Fitting a minibinder to hypoxanthine phosphoribosyltransferase

This site poses a problem of mixed chemistry. An oily patch of phenylalanine, leucine and methionine side chains lies within a rim of positive and negative charges, and a binder has to deal with both. Our starting design is a helical minibinder of 67 residues.

Target sequence: MKNDIKTTLVTKEELEQRVKAIGAQITEDYRGKELVLVGVLKGAFMFLGDLARSIEIPLEVDFMAVSSYGHSTVSSGVVKILKDLDLEIEGKDILIVEDIIDTGLTLSYLVNNLKSRGASSVKICTLLDKPERRKVQVEIKYKGFDIPDEFVVGYGIDYAEKYRNYPEVAVLKEETYNK

Starting binder: RMTLDQFFRLVEFKRLVVQFKADTGKTDFTREELEDWFRRNGIDPDRFFRLFRDLGKGDFWFDLFRR

This is the structural model for those sequences.
């Protein structure tokens, strides 16, 4: 697994520190509110777990899974919801939790969708941001790290369903993904 | 509706499946293969498969994390 790694972008220690810092900020910003963390399956699951443990106010968690065709799935208008929210969100403060934002298309769709259901607020928390890939503007309230336009793995992020267990965020060697 | 305890148990299950794939090299596997690996590593499979039953989504969570 290490032999496939070109370079480390974010160490395990940096991840732990940043997740705790974001959790502390969310704790203060949402104190007294009905906070719901909405995880976008699958890649965000590890980050969501660590983030939820770092937030020191009552909260609920829920999930959405949408049919994925890569970064353009939202633009098709024929997105299949594999799992919709189980919670009623009218009047609640929603924080969408993602592992990586690149084009912003999926999240732009989700923000509008959840607002239309009567959420009091809909904000975005992402572990990683690829701002060079952005196609639509999205407001990111909590951001872990900016990363270059590279193939990254680790901390729940995969390539071909591999490397999710790598403890750091790292760039794959070109020969690993150019097969 | 999922409780935080159930959510954290799902997180634990996800981490174990990732470890199973790393240990065995398998990217496609049956429930029985994973349960056998759990038992060999001192892990009670019912800790998680009872959770899936309690969540009421059938095989959704297992299938999601298997891939």
């Amino acid at each position: 697994m290490k032999n496939d790694i070109k370079t480390t972008l974010v160490t395990k220690e940096e991840l732990e520190q940043r997740v705790k810092a974001i959790g502390a900020q969310i704790t203060e910003d949402y104190r007294g509110k009905e906070l719901v963390l909405v995880g976008v399956l699958k890649g965000a699951f590890m980050f969501l777990g660590d983030l939820a443990r770092s937030i020191e106010i009552p909260l609920e968690v829920d999930f959405m899974a949408v049919s994925s065709y890569g970064h353009s799935t939202v633009s098709s208008g024929v997105v299949k919801i594999l799992k919709d929210l189980d919670l009623e969100i009218e009047g609640k403060d929603i924080l969408i939790v993602e592992d990586i934002i690149d084009t912003g298309l999926t999240l732009s769709y989700l923000v509008n969708n959840l607002k239309s259901r009567g959420a009091s607020s809909v904000k975005i928390c992402t572990l990683l941001d690829k701002p060079e890939r952005r196609k639509v503007q999205v407001e990111i309230k909590y951001k872990g790290f900016d990363i270059p336009d590279e193939f990254v793995v680790g901390y729940g992020i995969d390539y071909a369903e591999k490397y999710r267990n790598y403890p750091e965020v790292a760039v794959l060697k070109e020969e690993t993904y150019n097969k | 509706r999922m409780t935080l305890d159930q959510f954290f148990r799902l997180v634990e299950f996800k981490r174990l499946v990732v470890q199973f794939k790393a240990d065995t090299g398998k990217t496609d596997f049956t429930r029985e293969e994973l349960e056998d690996w759990f038992r060999r590593n001192g892990i009670d499979p019912d800790r998680f498969f009872r959770l899936f039953r309690d969540l009421g989504k059938g095989d959704f969570w297992f299938d999601l994390f298997r891939r």

All structures and effects described here come from computation, and none has been measured in an experiment.

The binder lays its first and fourth helices against the site. Each mutant is built from and compared with the reference, the best design so far, which is initially the starting binder. Changes are always in the binder, and target residues are labelled as such.

Q: What happens with V11->W, F60->K and R67->D?

A: The modelled interaction gets weaker. V11 in the first helix touches target F45, F60 in the fourth lies against target L41 and K83, and the terminal R67 makes a backbone hydrogen bond to target K42. The mutant has no reliable pose, so explanations are tentative, but a lysine at 60 could trade oily contact for repulsion.

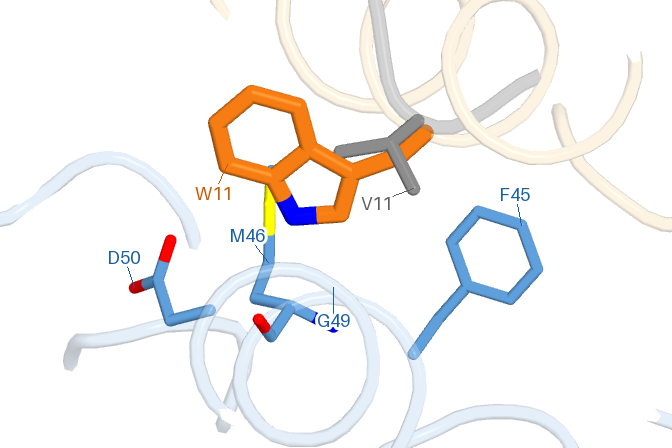
V11->W overlaid on the reference pose near target F45, M46, G49 and D50, with the old side chain gray, the new one orange and the target blue. Here and below, any dashes link polar atoms that lie close in one sampled model; only those that persist from model to model count as bonds in the text.

Q: How does the binder fare with F8->I, A22->L and F65->Y?

A: These are expected to hurt. F8 rests on target A52 and R53, A22 only grazes target N165, and F65 meets target F45. Isoleucine may cover less surface than the ring it replaces, though the mutant's placement is uncertain.

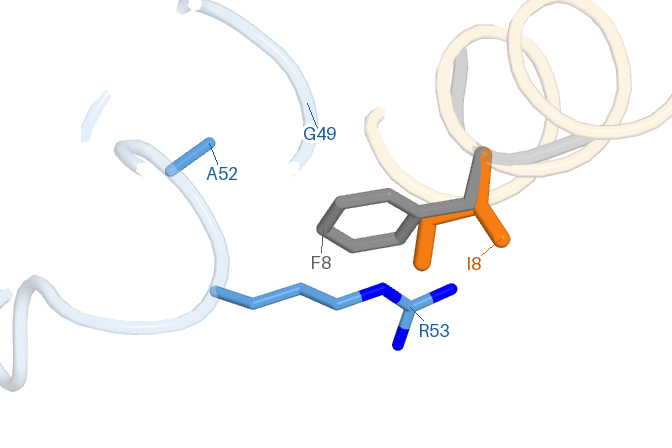
F8->I overlaid on the reference pose beside target G49, A52 and R53.

Q: What about L10->P with K14->I?

A: Predicted binding weakens, and no dependable pose emerges. Both original residues touch target F45, and K14 also reaches target M46. Proline lacks the backbone NH that a helix needs, so it may distort the first helix and mask whatever isoleucine does.

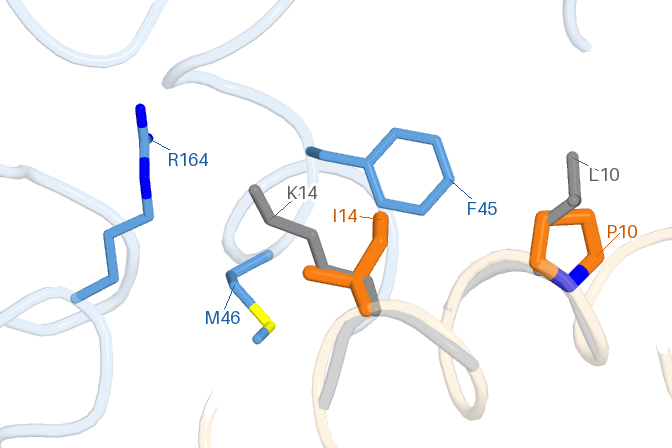
K14->I and L10->P overlaid on the reference pose near target F45, M46 and R164.

Q: Suppose we make R15->K, K21->I and W61->H?

A: The modelled interaction is weaker. R15 forms a salt bridge with target D50, K21 hardly reaches target E161, and W61 leans on target F63. Lysine keeps the charge at 15, while histidine is smaller and more polar than tryptophan. Lost oily contact is plausible, but the pose is too uncertain to confirm it.

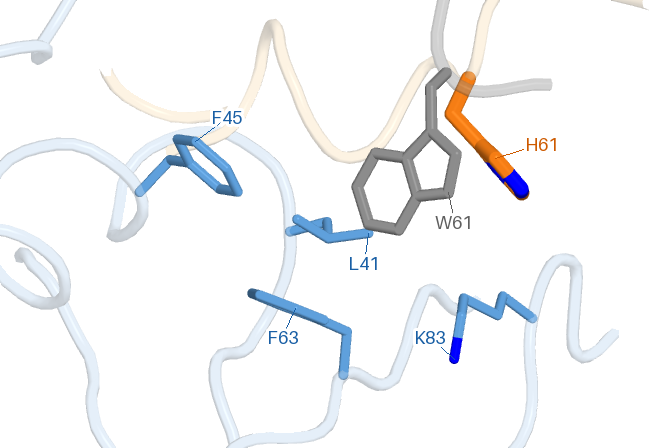
W61->H overlaid on the reference pose among target L41, F45, F63 and K83.

Q: What follows from A22->G, F65->Y and R67->T?

A: The set is expected to hurt, and the mutant cannot be placed with confidence. Glycine tends to loosen a helix, and tyrosine adds a hydroxyl to a ring that meets target F45. The bond from R67 to target K42 uses the backbone, so it does not obviously explain the loss.

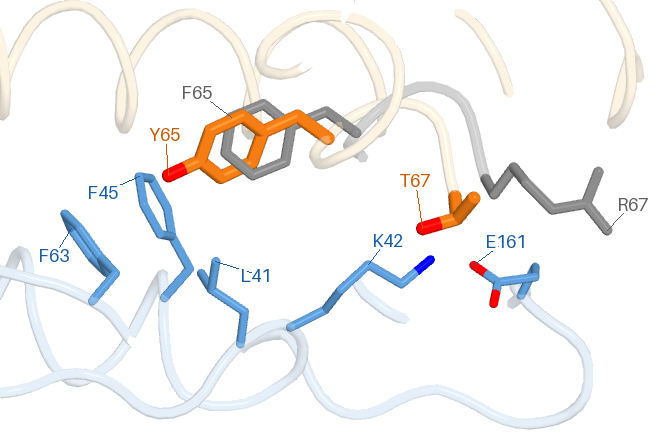
R67->T and F65->Y overlaid on the reference pose near target K42, F45 and E161.

Q: And R1->V, V11->M and R15->F?

A: Computed binding gets weaker. R1 and R15 form salt bridges with target E60 and D50, which neither replacement can make. Methionine also lengthens the side chain facing target F45. Either effect could matter, as no trustworthy pose is found.

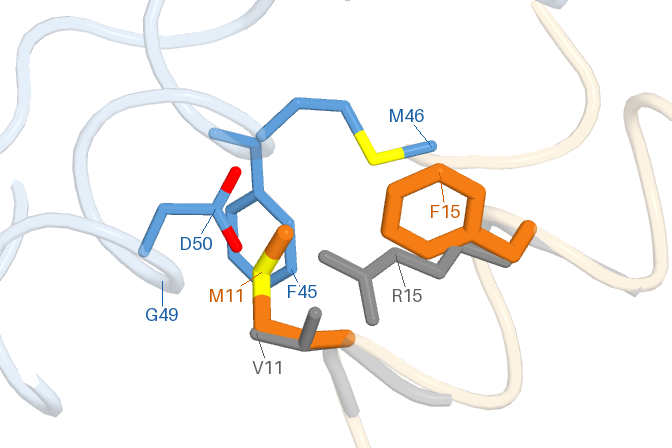
R15->F and V11->M overlaid on the reference pose near target F45, M46 and D50.

Q: What do K14->F and V18->E do?

A: The modelled interaction gets much stronger. K14 had held a positive charge close to target R164. F14 keeps the contacts with target F45 and M46 and now also packs against target K42 and R164. V18 had only touched target R164 and N165, whereas E18 forms a salt bridge with that arginine, despite sitting near the like charge of target E161. Binder T27 also gains contact with target E161 and K162.

Replacing repulsion with attraction while adding a ring probably explains the gain, though the two changes cannot be credited separately. This mutant becomes the reference.

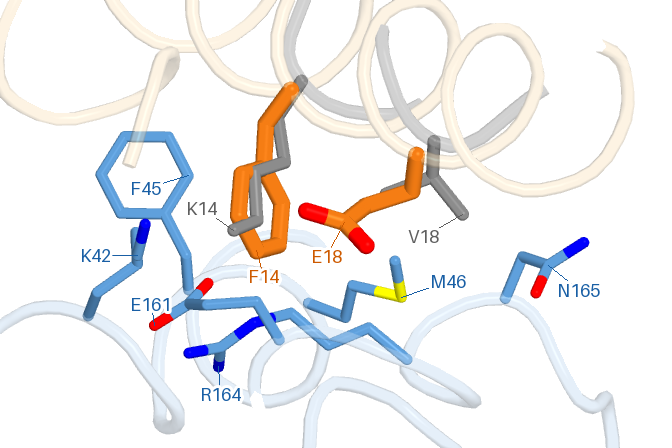
K14->F and V18->E with target K42, F45, M46, E161 and R164.

Q: How do R15->Y, A22->H and F65->N compare?

A: They are expected to hurt badly. In the reference, R15 lies on target M46, A22 is at the fringe, and F65 touches target F45. Polar asparagine seems a poor partner for that ring, but the mutant's position is unresolved.

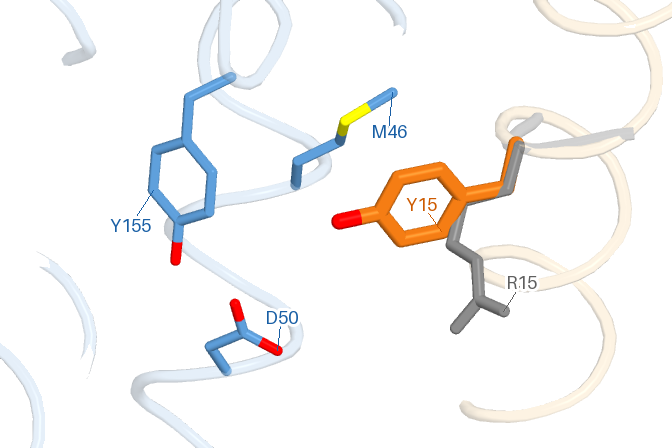
R15->Y overlaid on the reference pose near target M46, D50 and Y155.

Q: What comes of M2->R, V11->Y and F60->L?

A: Predicted binding falls sharply, with no reliable pose. M2 touches target F63, V11 target F45, and F60 target K83. All three mutants with a larger residue at 11 lose ground, which hints at limited room, although each carries other changes.

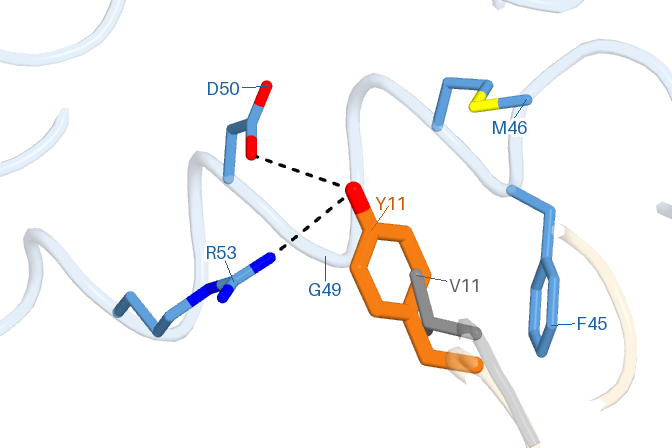
V11->Y near target F45, M46, G49 and D50.

Q: What if we combine F7->D, F14->Y and E18->A?

A: The modelled interaction becomes far weaker, and the pose is uncertain. F7 nestles among target F45, L48, G49, V61 and F63, where burying an aspartate should be costly. Alanine also removes the salt bridge to target R164, and the effect of a hydroxyl at 14 cannot be separated out.

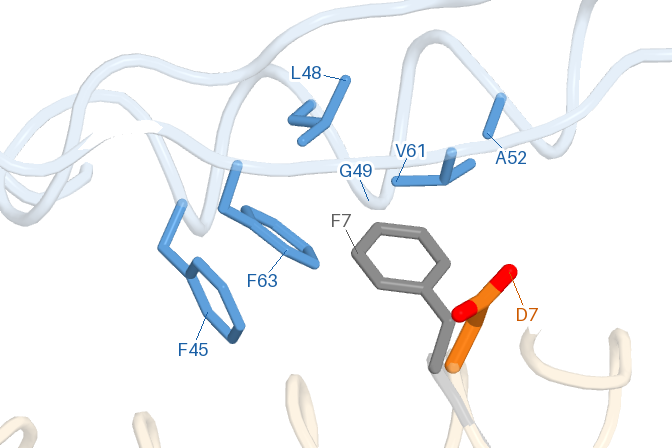
F7->D overlaid on the reference pose among target F45, L48, G49, V61 and F63.

Q: What is the effect of R9->M, L64->V and F65->L?

A: Together they are expected to help. Position 9 has no lasting target contact before or after. V64 keeps the contact with target L41 and the backbone hydrogen bond to target K42, and adds packing against that lysine. L65 still meets target F45, and binder F60 regains contact with target L41.

Binder E18 and K21 shed their like-charge encounters with target E161 and K42 respectively, though K21 also loses a salt bridge to target E161. Smaller oily side chains may let the fourth helix settle better. All three changes pass into the new reference.

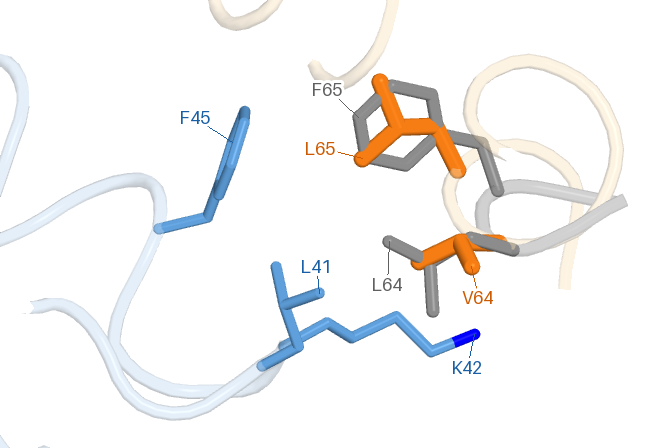
L64->V and F65->L against target L41, K42 and F45.

Q: Where do L4->I, E18->W and F60->L lead?

A: Computed binding is much weaker. L4 touches target L59, and F60 spans target L41 and K83. Tryptophan cannot reproduce the salt bridge from E18 to target R164, a likely cost, although no convincing pose is available to check.

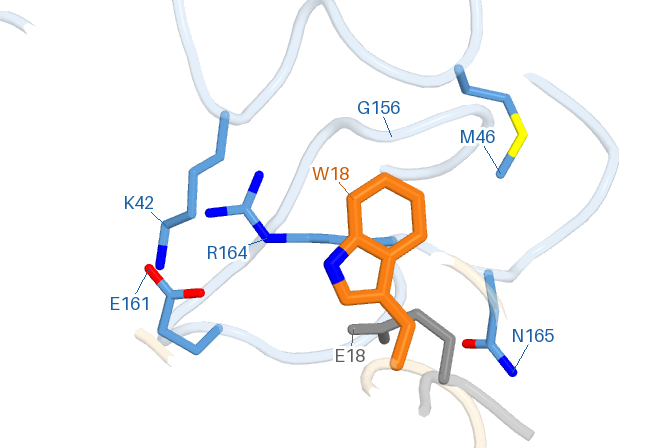
E18->W near target M46, E161, R164 and N165.

Q: How about F8->W, L10->W and F14->I?

A: A large loss is predicted, and the placement is doubtful. Tryptophans may crowd the contacts of F8 with target A52 and R53 and of L10 with target F45. Isoleucine may also fail to span target K42, F45, M46 and R164 as F14 does.

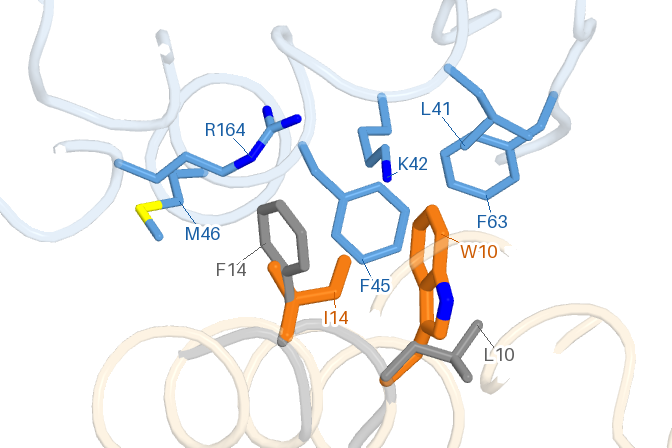
F14->I and L10->W overlaid on the reference pose near target K42, F45, M46 and R164.

Q: What happens with L4->I, F7->Y and W61->F?

A: The modelled interaction weakens greatly, with no dependable pose. Each change keeps the residue's general class, but tyrosine brings a hydroxyl into the oily surroundings of F7, and phenylalanine may not cover target L41, F45 and F63 as W61 does. Isoleucine alters the shape facing target L59.

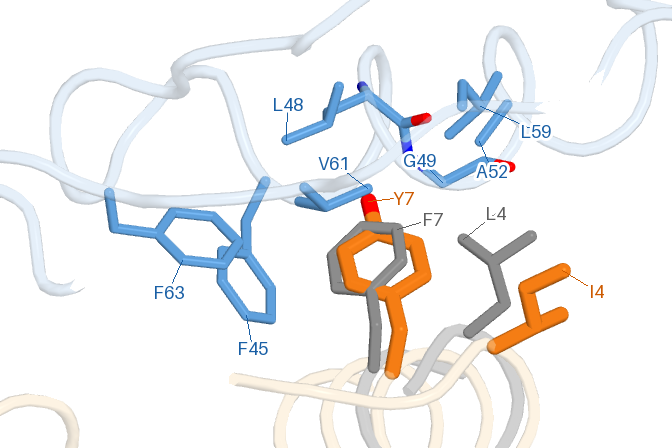
F7->Y and L4->I overlaid on the reference pose near target F45, L48, L59, V61 and F63.

Q: What do L10->A and R67->Q bring?

A: They are expected to hurt. A10 still touches target F45, with less side chain to offer. In this reference R67 forms a salt bridge with target E161, whereas Q67 makes a backbone hydrogen bond to target K42. Binder F14 also loses its contact with that lysine. Thinner packing and the missing charge pair probably contribute.

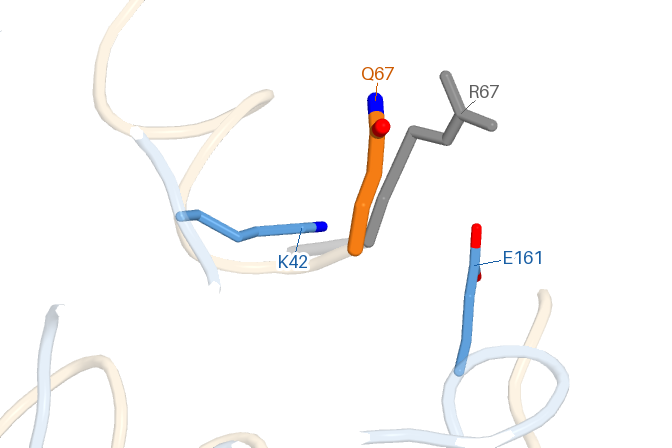
R67->Q near target K42 and E161.

Q: How does the binder respond to R53->E and K57->Y?

A: Predicted binding gets far weaker. Binder position 53, in the third helix, makes no persistent contact either way. In the following loop, K57 has a salt bridge with target D86, while Y57 hydrogen bonds to it and packs against it and target K83. Although binder V11 and K21 gain contacts, L4 leaves target L59, and F7 and L10 both leave target F45. The first helix seems to shift off the oily patch.

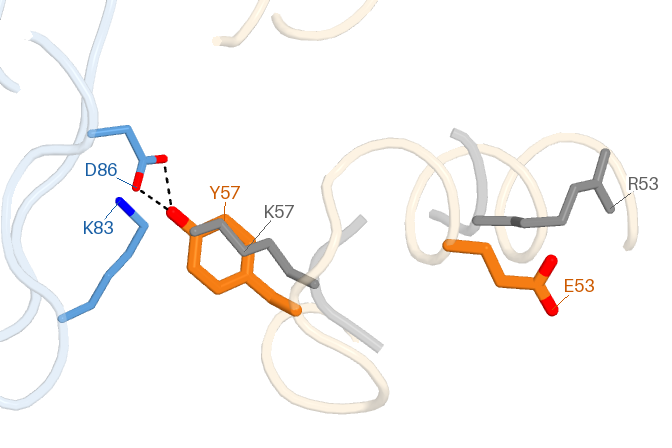
K57->Y and R53->E, with target K83 and D86.

The best design overall carries R9->M, K14->F, V18->E, L64->V and F65->L. Its interface is confidently modelled, and its predicted binding is much stronger than at the start.

Final binder: RMTLDQFFMLVEFFRLVEQFKADTGKTDFTREELEDWFRRNGIDPDRFFRLFRDLGKGDFWFDVLRR

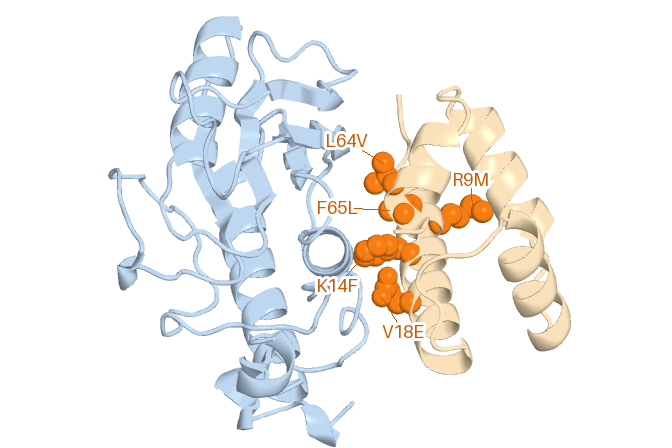
The final complex, with the target pale blue, the binder pale orange and side chains that differ from the start as orange spheres.

The predictions favor a binder that surrounds target F45 and its oily neighbors with well-fitted hydrophobic side chains. That means aromatic rings at binder positions 7, 8, 14, 60 and 61, and aliphatic residues at 4, 10, 11, 64 and 65. At the rim they favor complementary charges: glutamate at 18 for target R164, and basic residues at 15, 57 and 67 for target D50, D86 and E161.

They disfavor polar groups in the oily center, extra bulk at 11, proline in the first helix, and lysine at 14 beside target R164. Every mutant combines several changes, so these preferences are inferences about individual positions.